# Mutating a minibinder against a HutD family protein

The target is a HutD family protein from Paracoccaceae.

Target sequence: MRHLTHADYVSMPWANGRGITIEMLRIEIGGGLLLRLSMATVSEDGPFSVFPNTERSLTVIQGPGFRLQGKDISLECRPLVPVAFPGDVAVRAVGTGGKVSEDFNVMTAAHLPKPEVTVLQNGGTMAARGGRLCLLALAPVTVNDRPVKRHDLVVWEDDMSVGPGGPAIAVRTVV

Starting binder sequence: SAALRLLYSAIKLIIDLIDAIKETKDPKKEKQFAKIYYQAVDARSRIAKAIDDGDIEELKKLKPINDKLRDQYNEVLNR

This is the structural model for those sequences.
């Protein structure tokens, strides 16, 4: 079981220069992105970067949230409610009201199945179903009896038991 | 169920192929694994759709296709 902490993460400026992303996990083959897990801060209305051939899931993990708008996209990004959208279309944050939100992002290559993103409010069990589980702790929890601190990421290729507490976000992927 | 076991084996093959691509130092093996990888992703998608549709005849066709992809992976791995 891999246990990643802030010391393992990479801080990255947004392509549009209007924010910063903390990249927690990146999986590539042949220079092509397969999976990317990140946290980002949204402090003002504005465009999101476009990532060719990707699907995204976004969950607000701190702050009041905002709306995402694009040509055929209108999504309310509420705290602890995952939303999914194509990563290769232009969207922008609106309705921030000058307030800061943090969000958790899952990007997957469009040729792969979309990841399943589940919010665990107070522990639970997650089946890997032949794939991989990534767990982001939003408060101190245990994963398979191991302590996991807020904003740590655990990666495991089998079922997970998450102890009482939370919240936490579980991502089931095929990569 | 047998259908779910087929799906999980297809997912496992995708993971094994990603690991093999990342670990190999032989560019020829890397290309061979990559070709199998895209076929495995397609097979997994077809298996998942067949399960959702209750298409038993499609699942019967897909099992040997998936098994052959695993065999091809093993052949490249053991070269």
């Amino acid at each position: 079981m891999r246990h990643l902490t802030h010391a393992d993460y990479v801080s990255m400026p947004w392509a549009n220069g209007r924010g910063i992303t903390i990249e927690m996990l990146r999986i590539e083959i042949g220079g092509g992105l397969l999976l990317r897990l990140s946290m980002a801060t949204v402090s003002e209305d504005g465009p999101f970067s476009v990532f060719p051939n990707t699907e995204r899931s976004l969950t607000v993990i701190q702050g009041p949230g905002f709306r995402l708008q694009g040509k055929d996209i209108s999504l309310e990004c509420r705290p602890l409610v995952p939303v999914a959208f194509p990563g290769d279309v232009a969207v922008r944050a609106v309705g921030t009201g000058g307030k800061v939100s943090e969000d958790f992002n899952v990007m997957t290559a469009a040729h792969l199945p979309k990841p399943e993103v589940t919010v665990l409010q107070n522990g639970g069990t997650m089946a890997a179903r032949g794939g991989r589980l990534c767990l982001l702790a939003l408060a101190p929890v245990t994963v398979n009896d191991r302590p996991v601190k807020r904003h740590d990421l655990v990666v495991w290729e089998d079922d997970m038991s998450v102890g009482p507490g939370g919240p936490a976000i579980a991502v089931r992927t095929v990569v | 169920s047998a259908a779910l076991r087929l799906l999980y084996s297809a997912i496992k093959l995708i993971i094994d192929l990603i690991d093999a691509i990342k670990e190999t130092k032989d560019p020829k093996k890397e290309k061979q694994f990559a070709k199998i990888y895209y076929q495995a992703v397609d097979a997994r998608s077809r298996i998942a759709k067949a399960i959702d549709d209750g298409d038993i005849e499609e699942l019967k066709k897909l099992k040997p296709i998936n098994d052959k992809l695993r065999d091809q992976y093993n052949e490249v791995l053991n070269r």

All structures and binding outcomes here are computer predictions, not measurements.

## Ile14 to Leu

Introduced into the binder's first helix, Ile14 to Leu leaves predicted affinity about the same. Both side chains only graze the target's Val174, so rearranging the same hydrophobic atoms probably changes little. The binder's Tyr38 and Val41 lose contact with target His111 and Leu112, respectively, at no apparent cost. The starting design stays.

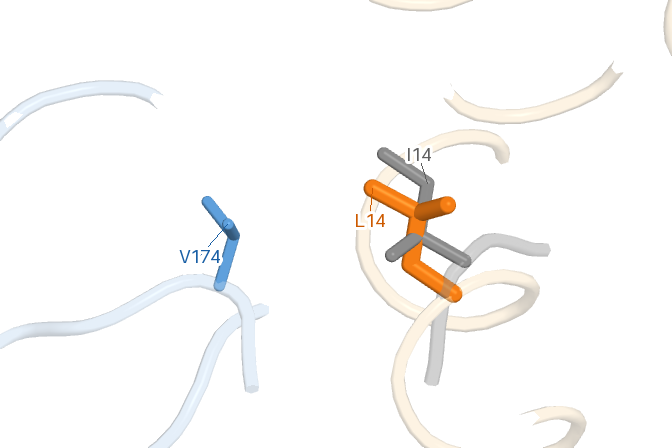
Ile14 to Leu near target Val174, with the old side chain in gray, the new one in orange and the target in blue. These views use one predicted model apiece and draw its polar contacts as dashes; the text counts only contacts that most of the models share.

## Tyr8 to Asp

The sequence containing Tyr8 to Asp is predicted to bind about as tightly as the start. On the first helix, tyrosine rests against the target's loop residues Arg129 and Gly130, while aspartate touches only Arg129. The aromatic ring seems dispensable, but the mutation is not kept.

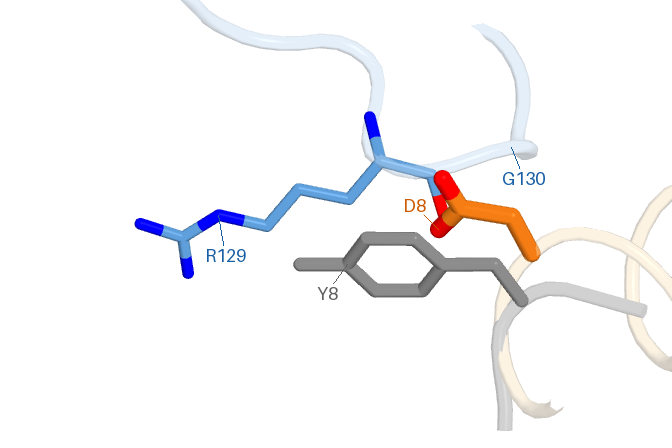
Tyr8 to Asp beside target Arg129 and Gly130.

## Val41 to Leu

Versus the starting design, Val41 to Leu is predicted to bind worse. Valine sits on the second helix against target His111 and Leu112, and with leucine the binder has no reliable placement. The longer side chain may not fit where the helix meets this loop. Val41 stays.

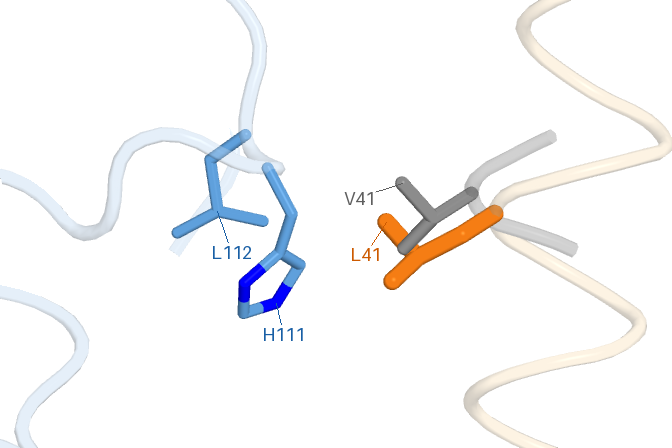
Val41 to Leu beside target His111 and Leu112.

## Tyr8 to Trp

As modelled, Tyr8 to Trp makes the binder less sticky toward the target. Tyrosine lies against target Arg129 and Gly130, but the tryptophan design yields no dependable complex. Since the smaller aspartate is tolerated, the double ring may be too bulky for this spot. Tyr8 remains.

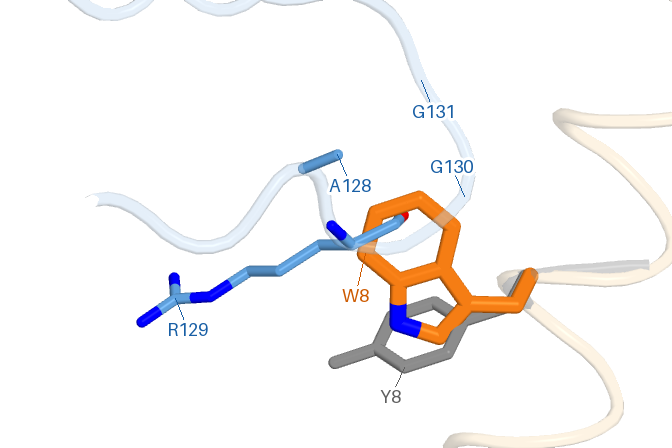
Tyr8 to Trp, laid onto the earlier design's pose, with target Ala128, Arg129, Gly130 and Gly131.

## Ile15 to Val

After Ile15 to Val, the binder shows a large gain in predicted affinity over the start. Isoleucine, on the first helix, contacts target Gly131, while valine touches both Gly131 and Val174. Along the same helix, Lys12, Ile14 and Lys22 now settle against target Gly130, Val174 and Ile27, respectively.

Some contacts go: binder Ile11 leaves target Val174, Tyr38 leaves target His111, and Val41 leaves target Leu112. Trimming one carbon may let the first helix seat more comfortably. This becomes the best design so far.

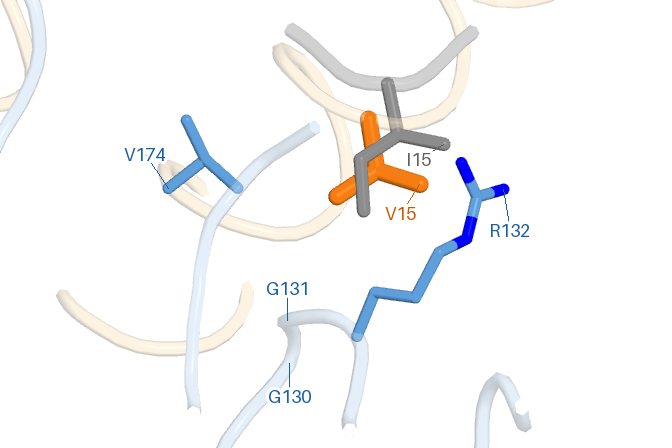
Ile15 to Val among target Gly130, Gly131, Arg132 and Val174.

## Ala34 to Met

In the computed complex, the Ala34 to Met design binds far less favorably than the best design so far. Alanine, on the second helix, has no lasting target contact. Methionine reaches target Ile29, but the binder shifts: its Tyr8 loses target Arg129, and its Ile11 and Lys12 lose target Gly130. Binder Lys22 also ends up near the like charge of target Arg132. The new contact seems to come at the expense of the overall fit, so Ala34 stays.

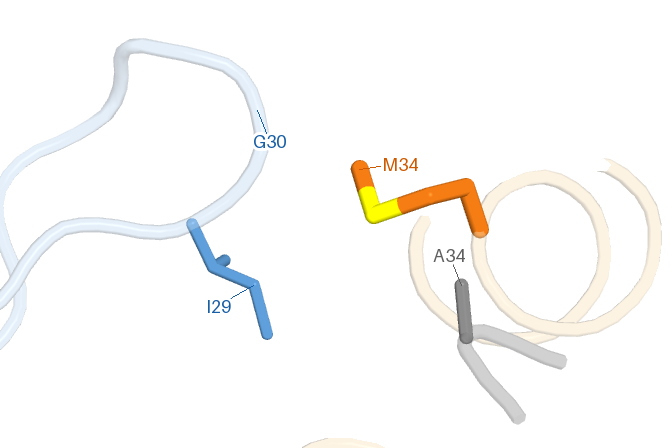
Ala34 to Met beside target Ile29 and Gly30.

## Ile18 to Arg

Placed in the first helix, Ile18 to Arg severely compromises predicted affinity. Isoleucine nestles against target Leu34 and Val175, whereas arginine leaves the binder without a convincing position. A long, charged side chain is probably costly to bury in this hydrophobic patch. The mutation is dropped.

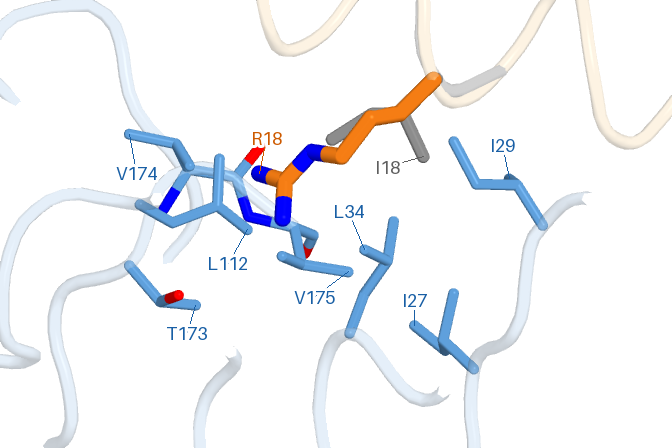
Ile18 to Arg, laid onto the earlier design's pose, with target residues including Ile27, Ile29, Leu34 and Val175.

## Ile18 to Phe

The sequence containing Ile18 to Phe is expected to bind much more loosely than the best design so far. The ring keeps isoleucine's contacts with target Leu34 and Val175 and adds Ile27 and Ile29. However, binder Tyr37 no longer presses against target His111 and Leu112, and binder Lys22 loses target Ile27. The extra bulk may prop the rest of the interface open, so hydrophobicity alone seems insufficient. Ile18 stays.

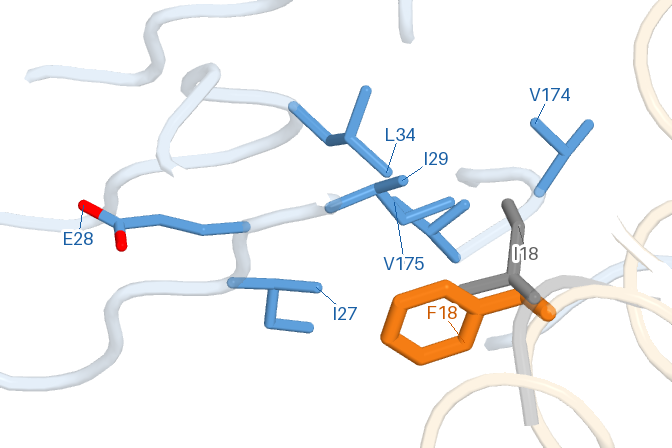
Ile18 to Phe among target residues including Ile27, Ile29, Leu34 and Val175.

## Lys22 to Leu

Versus the best design so far, Lys22 to Leu is predicted to bind better. Lysine, on the first helix, leans on target Ile27, while leucine only brushes the strand formed by Ile27, Glu28 and Ile29, so its own contacts hardly explain the gain. The benefit may be indirect: binder Ile18 gains target Ile29 and Val174, although binder Tyr37 loses Ile29. Leu22 is carried forward alongside Val15.

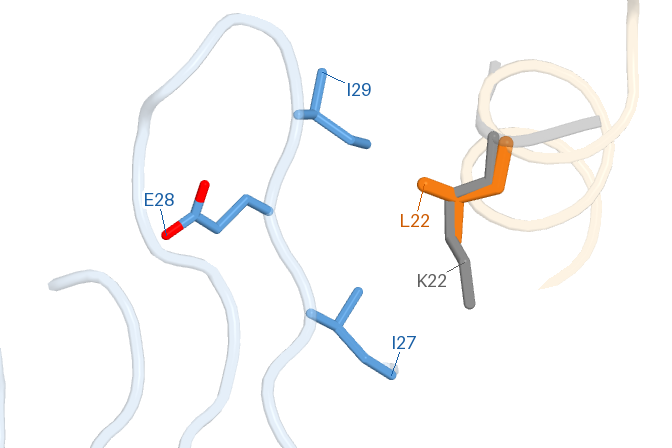
Lys22 to Leu beside target Ile27, Glu28 and Ile29.

## Ile18 to Trp

In the prediction, Ile18 to Trp renders the binder far less sticky. Isoleucine now sits among target Ile29, Leu34, Val174 and Val175, and no trustworthy arrangement emerges with tryptophan. Together with arginine and phenylalanine, this suggests a site with little room for anything bigger than isoleucine, which is retained.

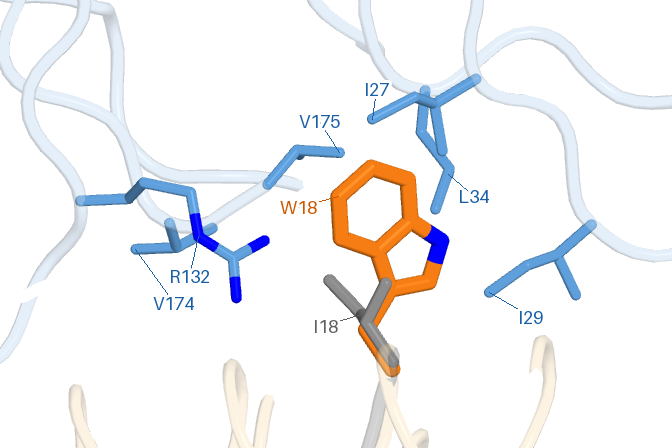
Ile18 to Trp, laid onto the earlier design's pose, with target residues including Ile29, Leu34, Val174 and Val175.

## Leu22 to Val

After Leu22 to Val, predicted affinity is on a par with the best design so far. Valine skims target Ile27, Glu28 and Ile29 just as leucine does. Binder Ile18 loses target Ile29 and Val174, which binder Tyr37 and Ile11 pick up, respectively. Ile18's extra contacts therefore seem optional, and the advantage over lysine may lie in having an uncharged, aliphatic residue here. Leu22 stays.

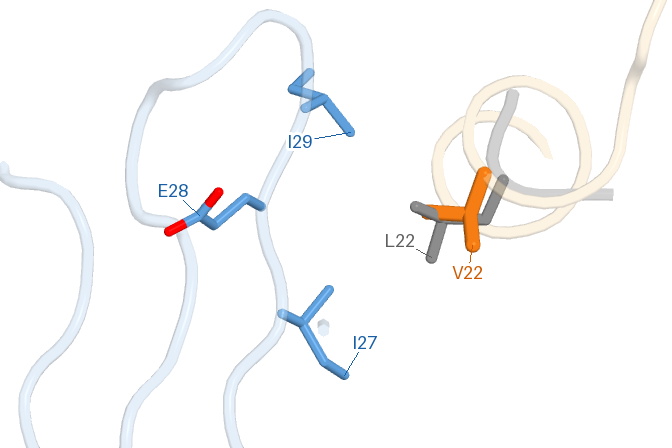
Leu22 to Val beside target Ile27, Glu28 and Ile29.

## Tyr37 to Leu

Modelled with the target, the Tyr37 to Leu design binds far less favorably than the best design so far. From the second helix, tyrosine hydrogen bonds to target His111 and lies against Leu112. With leucine, the binder's placement becomes uncertain. Leucine lacks both the hydroxyl and the ring, and either loss could be responsible. Tyr37 is kept.

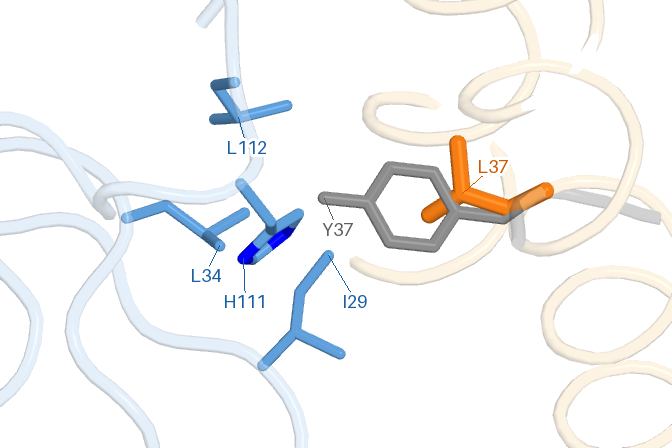
Tyr37 to Leu, laid onto the earlier design's pose, with target Ile29, Leu34, His111 and Leu112.

## Phe33 to Tyr

Introduced into the second helix, Phe33 to Tyr roughly conserves predicted affinity. Neither ring makes sustained contact with the target, so the added hydroxyl presumably has no partner there. The mutation is not carried forward.

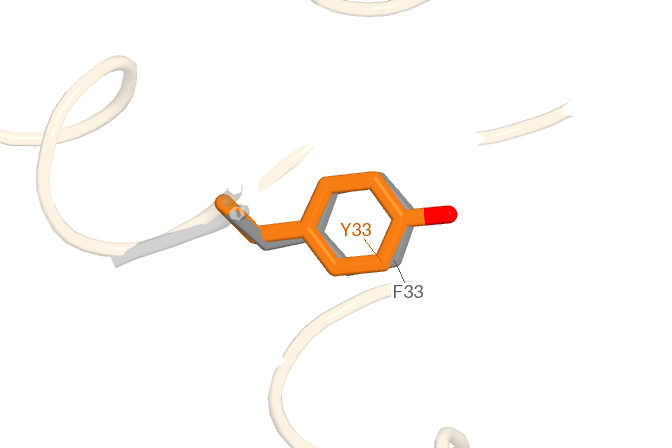
Phe33 to Tyr, with no target residue close enough to be drawn.

## Gly54 to Asn

The sequence containing Gly54 to Asn is predicted to bind with essentially unchanged tightness. This position lies in a binder loop, and neither residue engages the target. Asparagine can often adopt the backbone shapes that glycine takes in turns, which may explain the tolerance. Gly54 remains.

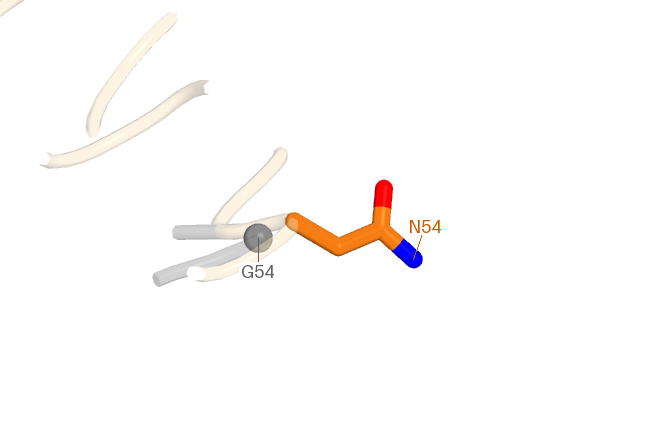
Gly54 to Asn, with no target residue near enough to appear.

## Ile11 to Asn

Compared with the best design so far, Ile11 to Asn is predicted to bind better. Isoleucine, on the first helix, simply rests on target Gly130. Asparagine keeps that contact, adds target Val174 and forms a hydrogen bond to the backbone of target Arg129. Elsewhere, binder Val41 regains target Leu112, while binder Ile18 loses Val174.

An exposed loop backbone offers polar groups that an amide can pair with and a hydrocarbon cannot, which plausibly accounts for the gain. Asn11 joins Val15 and Leu22 in the best design so far.

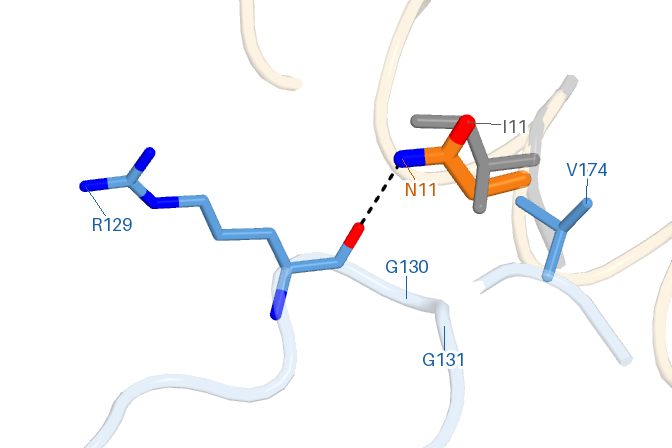
Ile11 to Asn among target Arg129, Gly130, Gly131 and Val174.

## Val15 to Lys

As modelled, Val15 to Lys leaves the binder about as sticky as before. Valine touches target Gly131 and Val174, whereas lysine lies along Gly131 and Arg132 and hydrogen bonds to the Gly131 backbone. Binder Ile18 cedes target Ile29 to binder Tyr37, and binder Val41 loses target Leu112. The new bond may offset the lost packing, so small size is apparently not the only way to suit this position. Val15 stays.

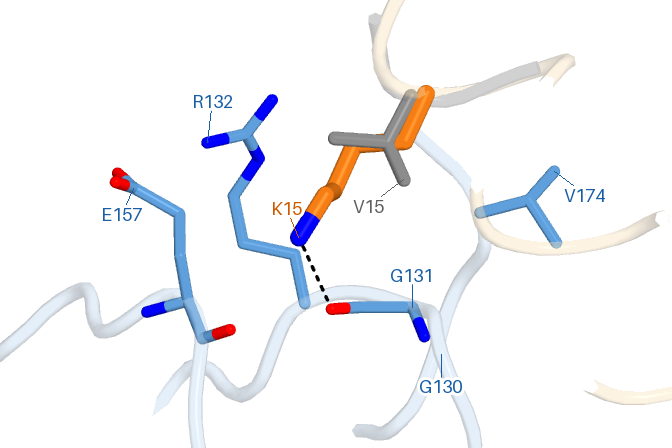
Val15 to Lys among target Gly130, Gly131, Arg132, Glu157 and Val174.

## Lys12 to Asn

After Lys12 to Asn, the binder roughly matches the best design so far in predicted affinity. Lysine, on the first helix, touches target Gly130, shares a backbone-to-backbone hydrogen bond with it and forms a salt bridge with target Glu157. Asparagine keeps both Gly130 interactions and trades the salt bridge for another hydrogen bond to that glycine's backbone. The exchange appears even, and Lys12 is retained.

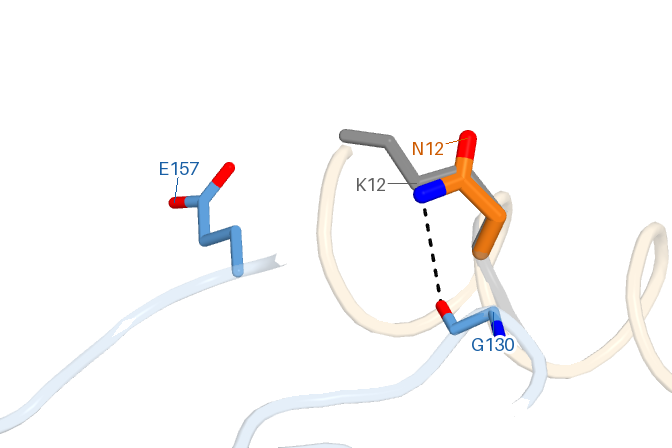
Lys12 to Asn beside target Gly130 and Glu157.

## Asp19 to Gly

In the computed complex, the Asp19 to Gly design binds about as favorably as the best design so far. Aspartate, on the first helix, forms a salt bridge with target Arg132 but also sits near the target's negatively charged Glu157. Glycine holds on to neither, so an attraction and a repulsion may cancel as they disappear together. Binder Val15 gains contact with both target residues, and binder Asp16 comes close to the like charge of Glu157. Asp19 stays.

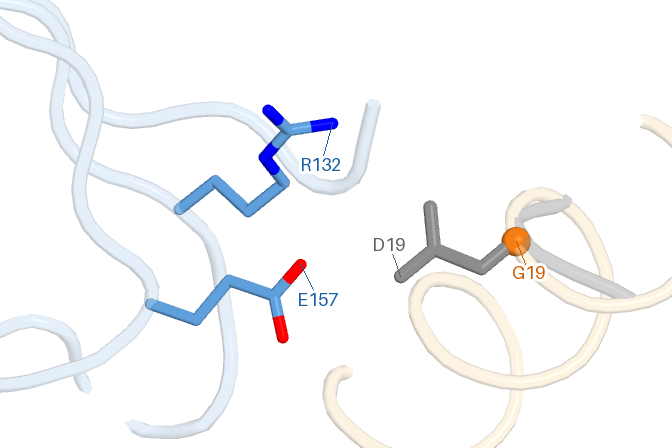
Asp19 to Gly beside target Arg132 and Glu157.

## What this target wants from a binder

The best design overall carries Ile11 to Asn, Ile15 to Val and Lys22 to Leu. It is predicted to bind far better than the start, with a confidently modelled interface.

Final binder sequence: SAALRLLYSANKLIVDLIDAILETKDPKKEKQFAKIYYQAVDARSRIAKAIDDGDIEELKKLKPINDKLRDQYNEVLNR

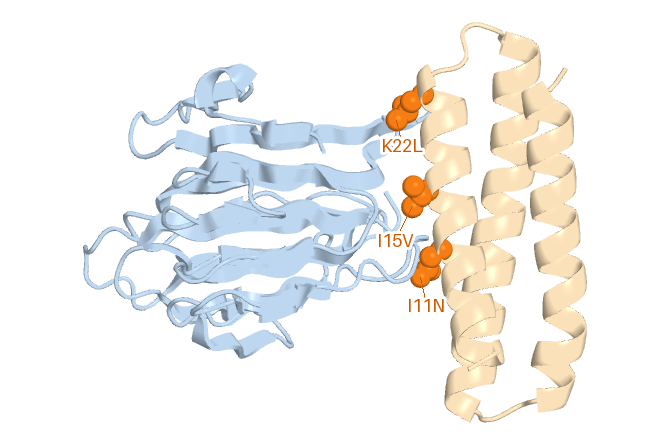
The whole final complex, with the target in pale blue, the binder in pale orange and the side chains that differ from the start as orange spheres.

The predictions favor a closely fitted hydrophobic center on the binder's first helix. Ile18 meets target Ile29, Leu34 and Val175, flanked by Ile14 on target Val174 and Ile21 on target Ile29. At binder position 15, valine is strongly preferred to isoleucine, and lysine does about as well as valine. At position 22, leucine improves on lysine, and valine serves equally.

Along the target loop from Arg129 to Gly131, the predictions favor a polar partner for the backbone, supplied by binder Asn11. The salt bridges from binder Lys12 and Asp19 can each be given up with little predicted change. On the second helix, the preferred residues are Tyr37, with its ring and hydrogen bond, and a compact Val41, both against target His111 and Leu112. Binder Arg44 lies on target Pro113.

Above all, the predictions argue against added bulk at snug positions: arginine or large rings at binder position 18, methionine at 34, leucine at 41 and tryptophan at 8. They also disfavor replacing Tyr37 with leucine. A side chain that touches more of the target can still lower predicted affinity when the rest of the interface loses its fit.